The binder covered a largely helical surface of a Cro/CI/xre family transcriptional regulator, where a small hydrophobic patch lay among charged and polar side chains. All structures and changes in binding described here came from computation, not measurement.

Target sequence: MSKGKQVKPLPSPDLNQALSLELIGKAIKARRTQQRLDTKTAAMLCDVSVVTLSKIENASKGVRMDSVLKVMAALGIKMHISPWESEDE

Starting sequence of the 93-residue minibinder: SSPVDRFDNMSQGQREQVVEKILSYLSPQRIKKIVKDVLNIDLDDPEETLRMIARGEEPEGIDADDAEVIMLALFEYIFEELGVDEEEFLRVN

Predicted starting complex, target first:
Amino acid sequence: MSKGKQVKPLPSPDLNQALSLELIGKAIKARRTQQRLDTKTAAMLCDVSVVTLSKIENASKGVRMDSVLKVMAALGIKMHISPWESEDE
Amino acid sequence: SSPVDRFDNMSQGQREQVVEKILSYLSPQRIKKIVKDVLNIDLDDPEETLRMIARGEEPEGIDADDAEVIMLALFEYIFEELGVDEEEFLRVN
Repeated sequence: MSKGKQVKPLPSPDLNQALSLELIGKAIKARRTQQRLDTKTAAMLCDVSVVTLSKIENASKGVRMDSVLKVMAALGIKMHISPWESEDE
Repeated sequence: SSPVDRFDNMSQGQREQVVEKILSYLSPQRIKKIVKDVLNIDLDDPEETLRMIARGEEPEGIDADDAEVIMLALFEYIFEELGVDEEEFLRVN
């Protein structure tokens, strides 16, 4: 069996912590591997380069936020901004 | 097919030839930087890491998917940034 067809699923990270690039990257990698996608196939699905996807998953510097949002959407990861108190109160 | 697919389909001896070519074009410091940029990993010994990959061994902290990303990033640098001809570079005996 070729190694390119055996993607081991990684466990989801603990999401009960402050958001960080590391947490986002771990969540993306976990979601990708749980869908049995290697990096090359996932990059094609997300319409990003393999290098861009690898940088996102590993929390490397120099990645555009629109790329992160595009990858999250393609993999079905949702992220929301919580409301806060308005200064008008 | 992609350069990484060609590399993976080579014999161990042929993969070792390609890795030695990589090492003739790229300093250890350049390889460390490329790997840091794409995997956020600090390699202690980039030369041995590549030689392990050529032997089909799994360096510590680098699984098969990571190894594929490393090889892709190194090939892209050599072909795109250095302008080395891909077909000639991948020719092996």

The starting design, which served as the first lead, approached the target's Arg32, Thr39 and Val50 with helix 5, its Val51 and Ser54 with helix 3, and its Lys40 with helix 1.

The first mutant changed alanine 64 to glycine in helix 5, where the alanine had grazed target Lys3. Its predicted binding was indistinguishable from that of the current lead, which was retained. Gly64 only brushed target Met1, Ser2 and Lys5, suggesting that the methyl group contributed little.

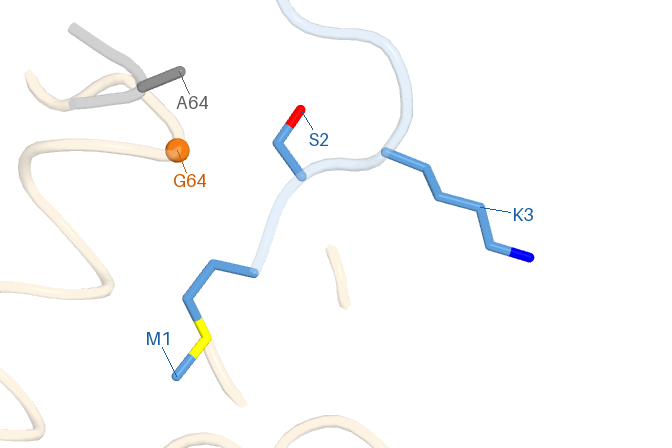
Alanine 64 to glycine near target Met1, Ser2 and Lys3, with the old residue gray, the new one orange and the target's residues blue. Each close-up shows one of several predicted models, with close polar atoms joined by dashes; some don't hold up in repeat predictions, and the text doesn't count them.

Aspartate 65 to threonine replaced a helix 5 residue that formed a salt bridge with target Arg32 and a hydrogen bond with target Thr39. The mutation weakened predicted binding and was dropped. Thr65 could not be placed reliably, and its neutral side chain presumably could not replace the pairing with arginine.

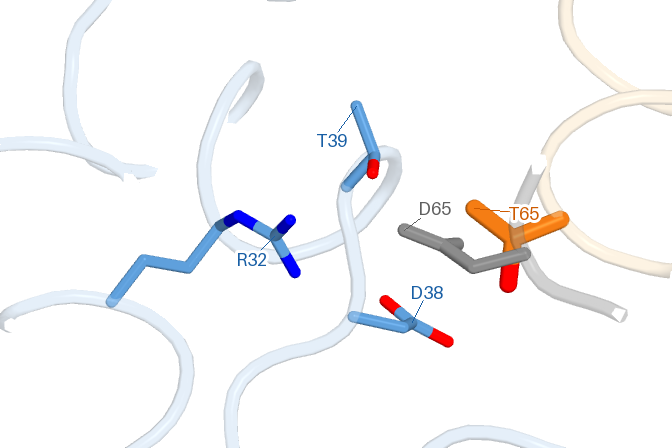
Aspartate 65 to threonine, with target Arg32, Asp38 and Thr39.

Leucine 72 to alanine shortened a helix 5 side chain that rested against target Val50. Predicted binding rose sharply, and this mutant became the current lead. Ala72 lightly touched target Val50 and Val51. Binder Glu68 gained a salt bridge with target Lys40, and binder Val38 took over from Asn40 in hydrogen bonding to target Asn58. The leucine may have been too bulky to let the helix settle.

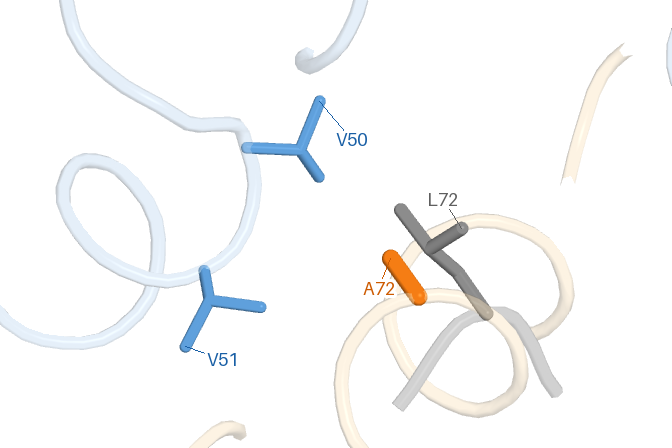
Leucine 72 to alanine, with target Val50 and Val51.

The next mutant combined glutamate 58 to leucine, in a loop grazing target Lys5, with alanine 73 to valine, at a helix 5 site grazing target Val51. The pair appeared to compromise modelled binding and was not kept. Leu58 made no lasting contact. Val73 packed against target Val51, but binder Val38 lost that contact and binder Asp37 lost its salt bridge with target Lys55. The added bulk may have displaced helix 3, although neither mutation was tested alone.

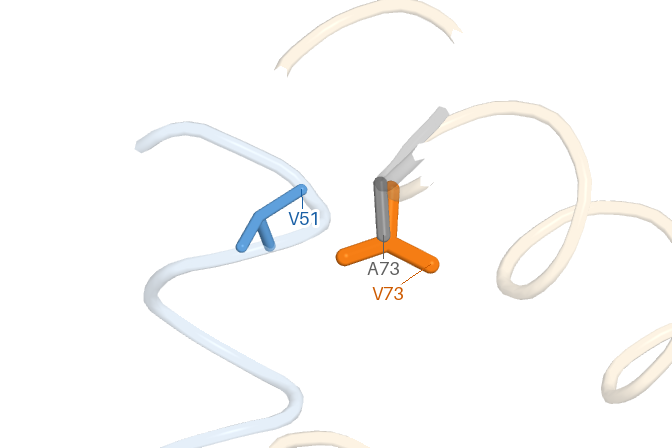
Alanine 73 to valine, with target Val51.

Phenylalanine 7 to valine removed a helix 1 ring that lay against target Met1. This mutant was predicted to bind much like the current lead, which stayed in place. Val7 had no stable partner on the target, so the ring's contact was probably dispensable.

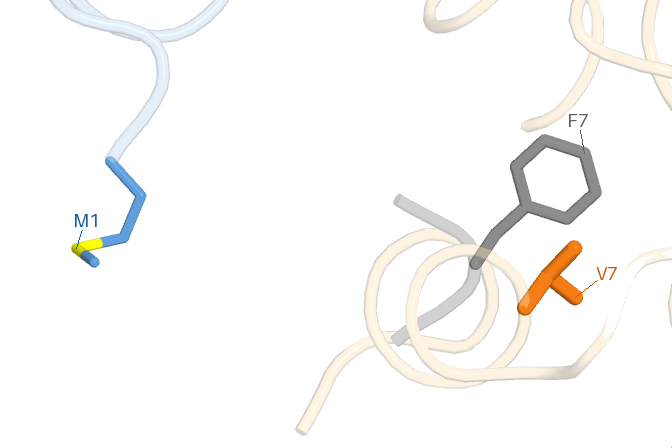
Phenylalanine 7 to valine, with target Met1.

Leucine 39 to phenylalanine enlarged a helix 3 residue that skimmed target Ser54 and Asn58. Set against the current lead, its computed binding was far inferior. Phe39 made the same marginal contacts, while the binder lost Asn40 packing against target Asn58 and its salt bridges with target Lys40 and Lys55. Accommodating the ring may have disturbed the surrounding interface.

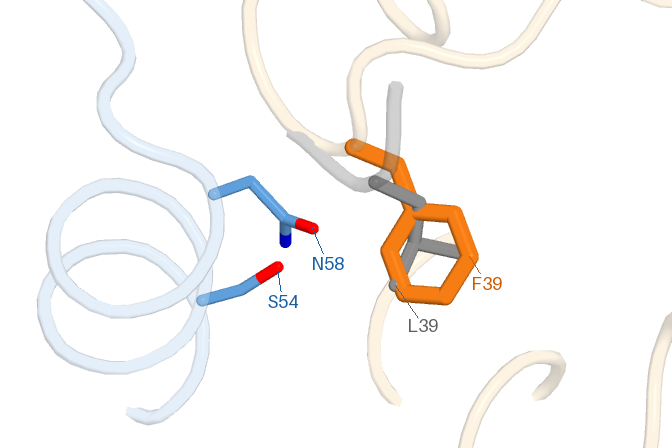
Leucine 39 to phenylalanine, with target Ser54 and Asn58.

Alanine 64 to phenylalanine was paired with aspartate 65 to tyrosine. The alanine had brushed target Met1, while the aspartate engaged target Arg32, Asp38 and Thr39. Together the mutations weakened predicted binding. Phe64 found no steady partner, and Tyr65 lay against target Asp38 and hydrogen bonded to the backbone of target Lys5. Loss of the aspartate's polar contacts was a plausible cause, but the two effects could not be separated.

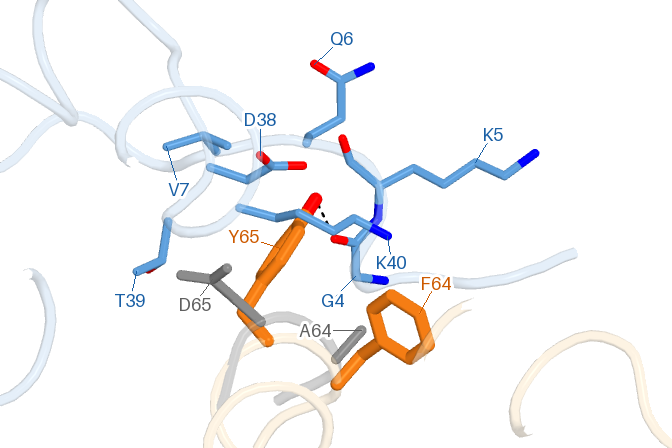
Alanine 64 to phenylalanine and aspartate 65 to tyrosine, with target residues including Lys5, Asp38 and Thr39.

Alanine 67 to valine and glutamate 68 to aspartate were made together in helix 5, where the alanine packed against target Met1 and the glutamate formed a salt bridge with target Lys40. Predicted binding rose, and both mutations entered the current lead. Val67 had no persistent target contact, Asp68 preserved the salt bridge, and binder Asp8 also paired with target Lys40. The shorter acid may have let helix 1 share that lysine, though this mutant alone could not assign the credit.

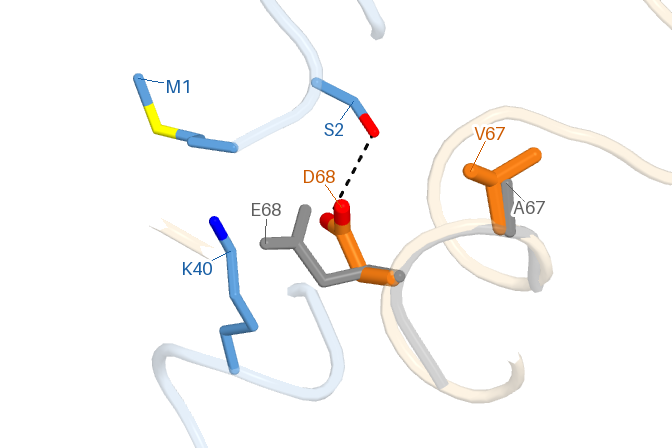
Alanine 67 to valine and glutamate 68 to aspartate, with target Met1, Ser2 and Lys40.

Aspartate 65 to histidine and aspartate 68 to glutamine replaced the acids paired with target Arg32 and Lys40, respectively. The combination appeared to compromise computed binding severely. His65 merely rested against target Asp38, Gln68 scarcely reached target Lys40, and binder Asp8 lost its salt bridge. Removing both negative charges probably left this basic region poorly matched.

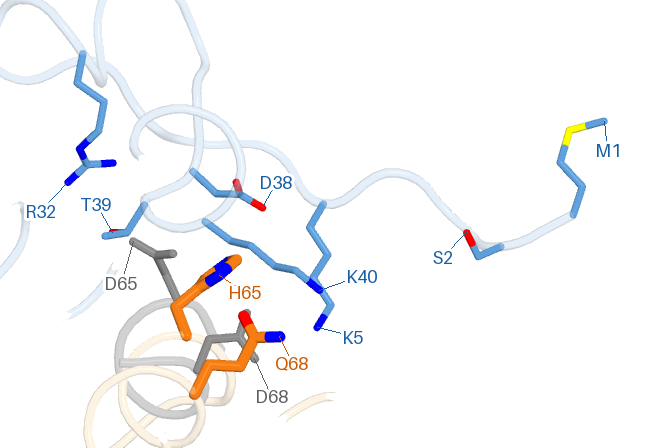
Aspartate 65 to histidine and aspartate 68 to glutamine, with target residues including Arg32, Asp38, Thr39 and Lys40.

Lysine 33 to glutamate reversed a charge at a helix 3 site with no regular target contact. The mutant was expected to bind about as tightly as the current lead and was not adopted. Glu33 also stayed clear of the target, which likely explained the tolerance.

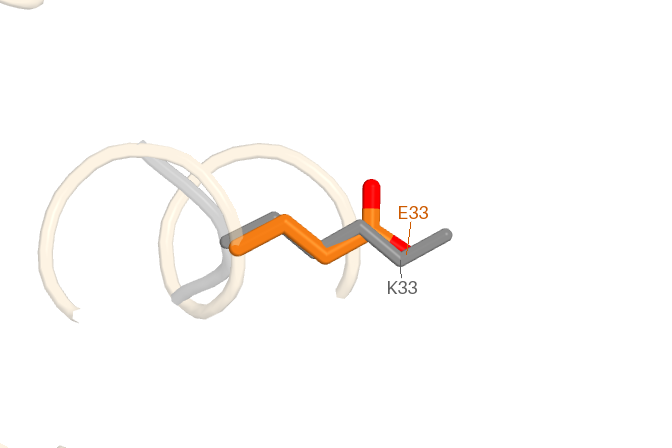
Lysine 33 to glutamate, with no target residue close enough to draw.

Leucine 39 to methionine, at the site skimming target Ser54 and Asn58, was combined with aspartate 66 to proline, at a helix 5 site with no steady partner in the current lead. Predicted binding was inferior to the lead's. Neither position changed its contacts, but binder Asp8 and Asp37 lost their salt bridges. Proline may have altered the helix, or methionine the local packing; the direct contacts did not settle the question.

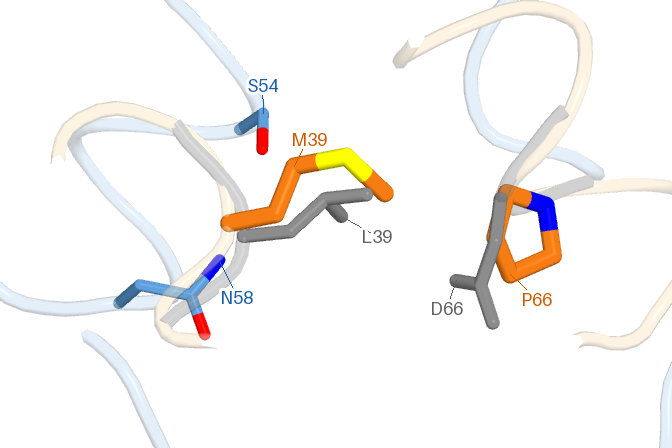
Leucine 39 to methionine and aspartate 66 to proline, with target Ser54 and Asn58.

Alanine 64 to glutamate put an acid where the alanine now lay against target Ser2 and Lys5. It had no appreciable effect on predicted binding, and alanine was retained. Glu64 packed against target Lys5 without forming a salt bridge, so the added charge apparently went unused.

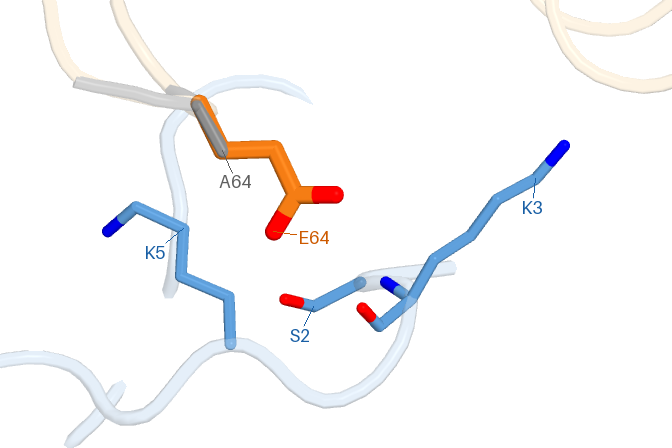
Alanine 64 to glutamate, with target Ser2, Lys3 and Lys5.

Aspartate 65 to asparagine substituted a similarly shaped amide for the acid that engaged target Arg32 and Thr39. Modelled binding dropped. Asn65 kept the hydrogen bonds to the side chain and backbone of target Thr39 but lost the salt bridge and local packing. This suggested that the charge itself mattered, despite the like charge of nearby target Asp38.

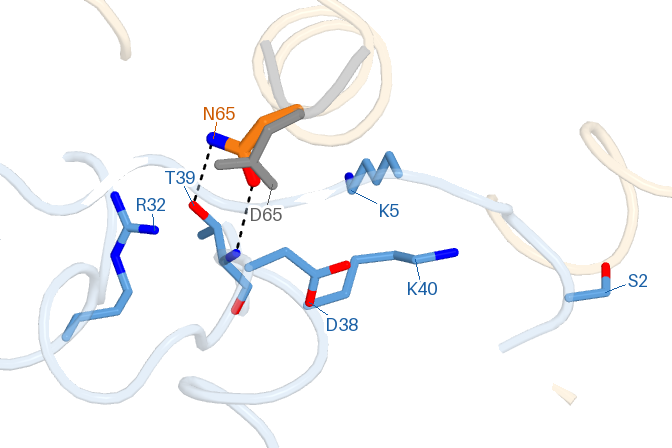
Aspartate 65 to asparagine, with target residues including Arg32, Asp38 and Thr39.

Valine 67 to alanine restored the starting residue at a site where valine made no lasting target contact. It appeared to boost predicted binding, and the mutant became the current lead. Ala67 also lacked a steady partner, but binder Val4 now packed against target Lys40, binder Asp8 paired with target Lys5, and binder Asp65 reached target Val7. Alanine, being smaller and better suited to helices, may have allowed a closer fit. The reversion also isolated aspartate 68 as the favorable half of the earlier double mutation.

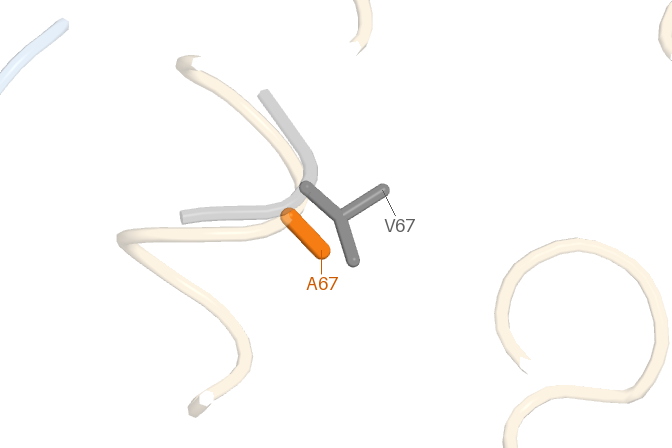
Valine 67 to alanine, with no target residue close enough to draw.

Asparagine 93 to glutamine lengthened the binder's C-terminal residue, which had no stable contact with the target. The mutant was predicted to bind just like the current lead and was not carried forward. Gln93 likewise made no steady contact, consistent with a position outside the interface.

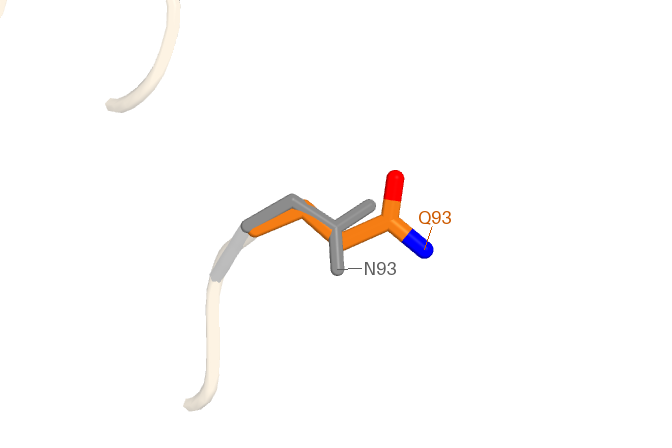
Asparagine 93 to glutamine, with no target residue in drawing range.

Valine 69 to leucine extended a helix 5 side chain seated against target Thr39 and Val50. Compared with the current lead, its computed binding was greatly inferior. The binder shifted on the target, bringing Leu69 against target Val50, Val51 and Ser54. Although binder Glu76 gained a hydrogen bond to target Ser49, helix 1 lost the packing of Val4 and the salt bridges of Asp8. The longer side chain probably levered the binder out of position.

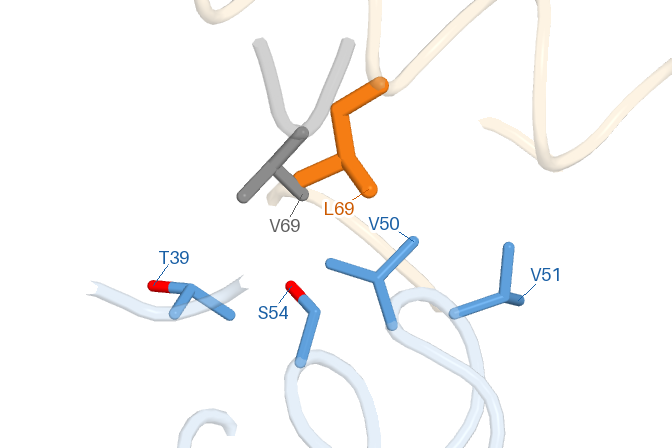
Valine 69 to leucine, with target Thr39, Val50, Val51 and Ser54.

Valine 38 to threonine introduced a hydroxyl into a helix 3 residue that packed against target Val51 and made backbone hydrogen bonds to target Ser54 and Asn58. It left predicted binding essentially unchanged, and valine was kept. Thr38 preserved those contacts, presumably through its similar branched shape, although binder Asp37 lost its salt bridge with target Lys55.

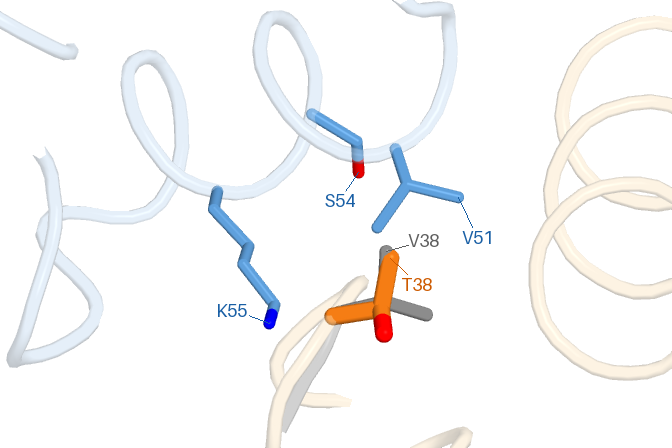
Valine 38 to threonine, with target Val51, Ser54 and Lys55.

Aspartate 5 to glutamate, in helix 1, was combined with aspartate 68 to threonine. Both aspartates had formed salt bridges with target Lys40; Asp5 also hydrogen bonded to target Ser2, and Asp68 paired with target Lys5. Predicted binding dropped steeply. Glu5 retained its salt bridge, but Thr68 made no steady contact and binder Asp8 lost both lysine partners. Loss of the acid at position 68 seemed the likelier cause, though it was not tested separately.

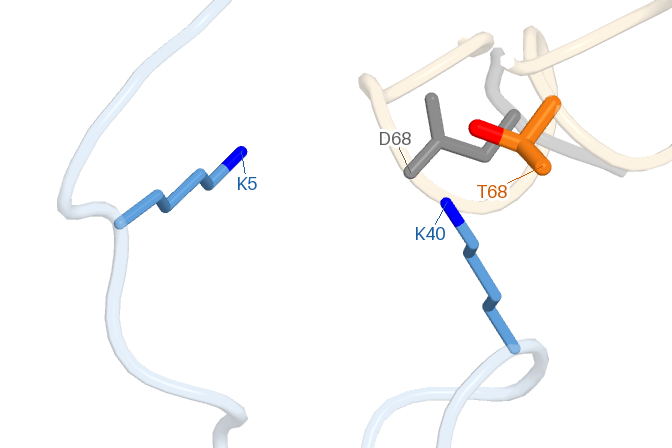
Aspartate 68 to threonine, with target Lys5 and Lys40.

The best design overall was the lead obtained on restoring alanine 67. It differed from the start only by leucine 72 to alanine and glutamate 68 to aspartate, yet its predicted binding was far better and its interface was modelled with confidence.

Final sequence: SSPVDRFDNMSQGQREQVVEKILSYLSPQRIKKIVKDVLNIDLDDPEETLRMIARGEEPEGIDADDADVIMAALFEYIFEELGVDEEEFLRVN

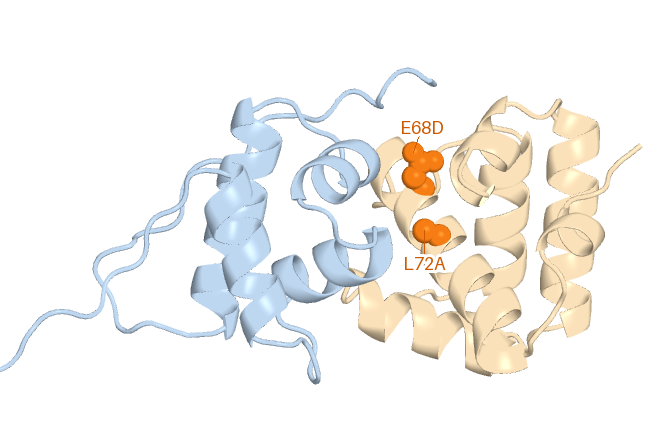
The final complex, with the target pale blue, the binder pale orange and side chains that differ from the start as orange spheres.

Overall, the predictions favored a binder that presented short acids and compact hydrophobic side chains along helix 5. Asp65 engaged target Arg32 and Thr39, and no replacement tried there matched it. Asp68, supported by Asp5 and Asp8 of helix 1, met the basic site formed by target Lys40 and Lys5. The target's Val50 and Val51 patch was best served by valine at binder position 69, alanine at 72, and valine or threonine at 38. Binder positions 7, 33, 64 and 93 tolerated the single mutations tried. The predictions argued against neutralizing position 65, placing leucine at 69 or 72, or putting phenylalanine at 39 or valine at 67, and, on the evidence of double mutants only, against removing the acid at 68.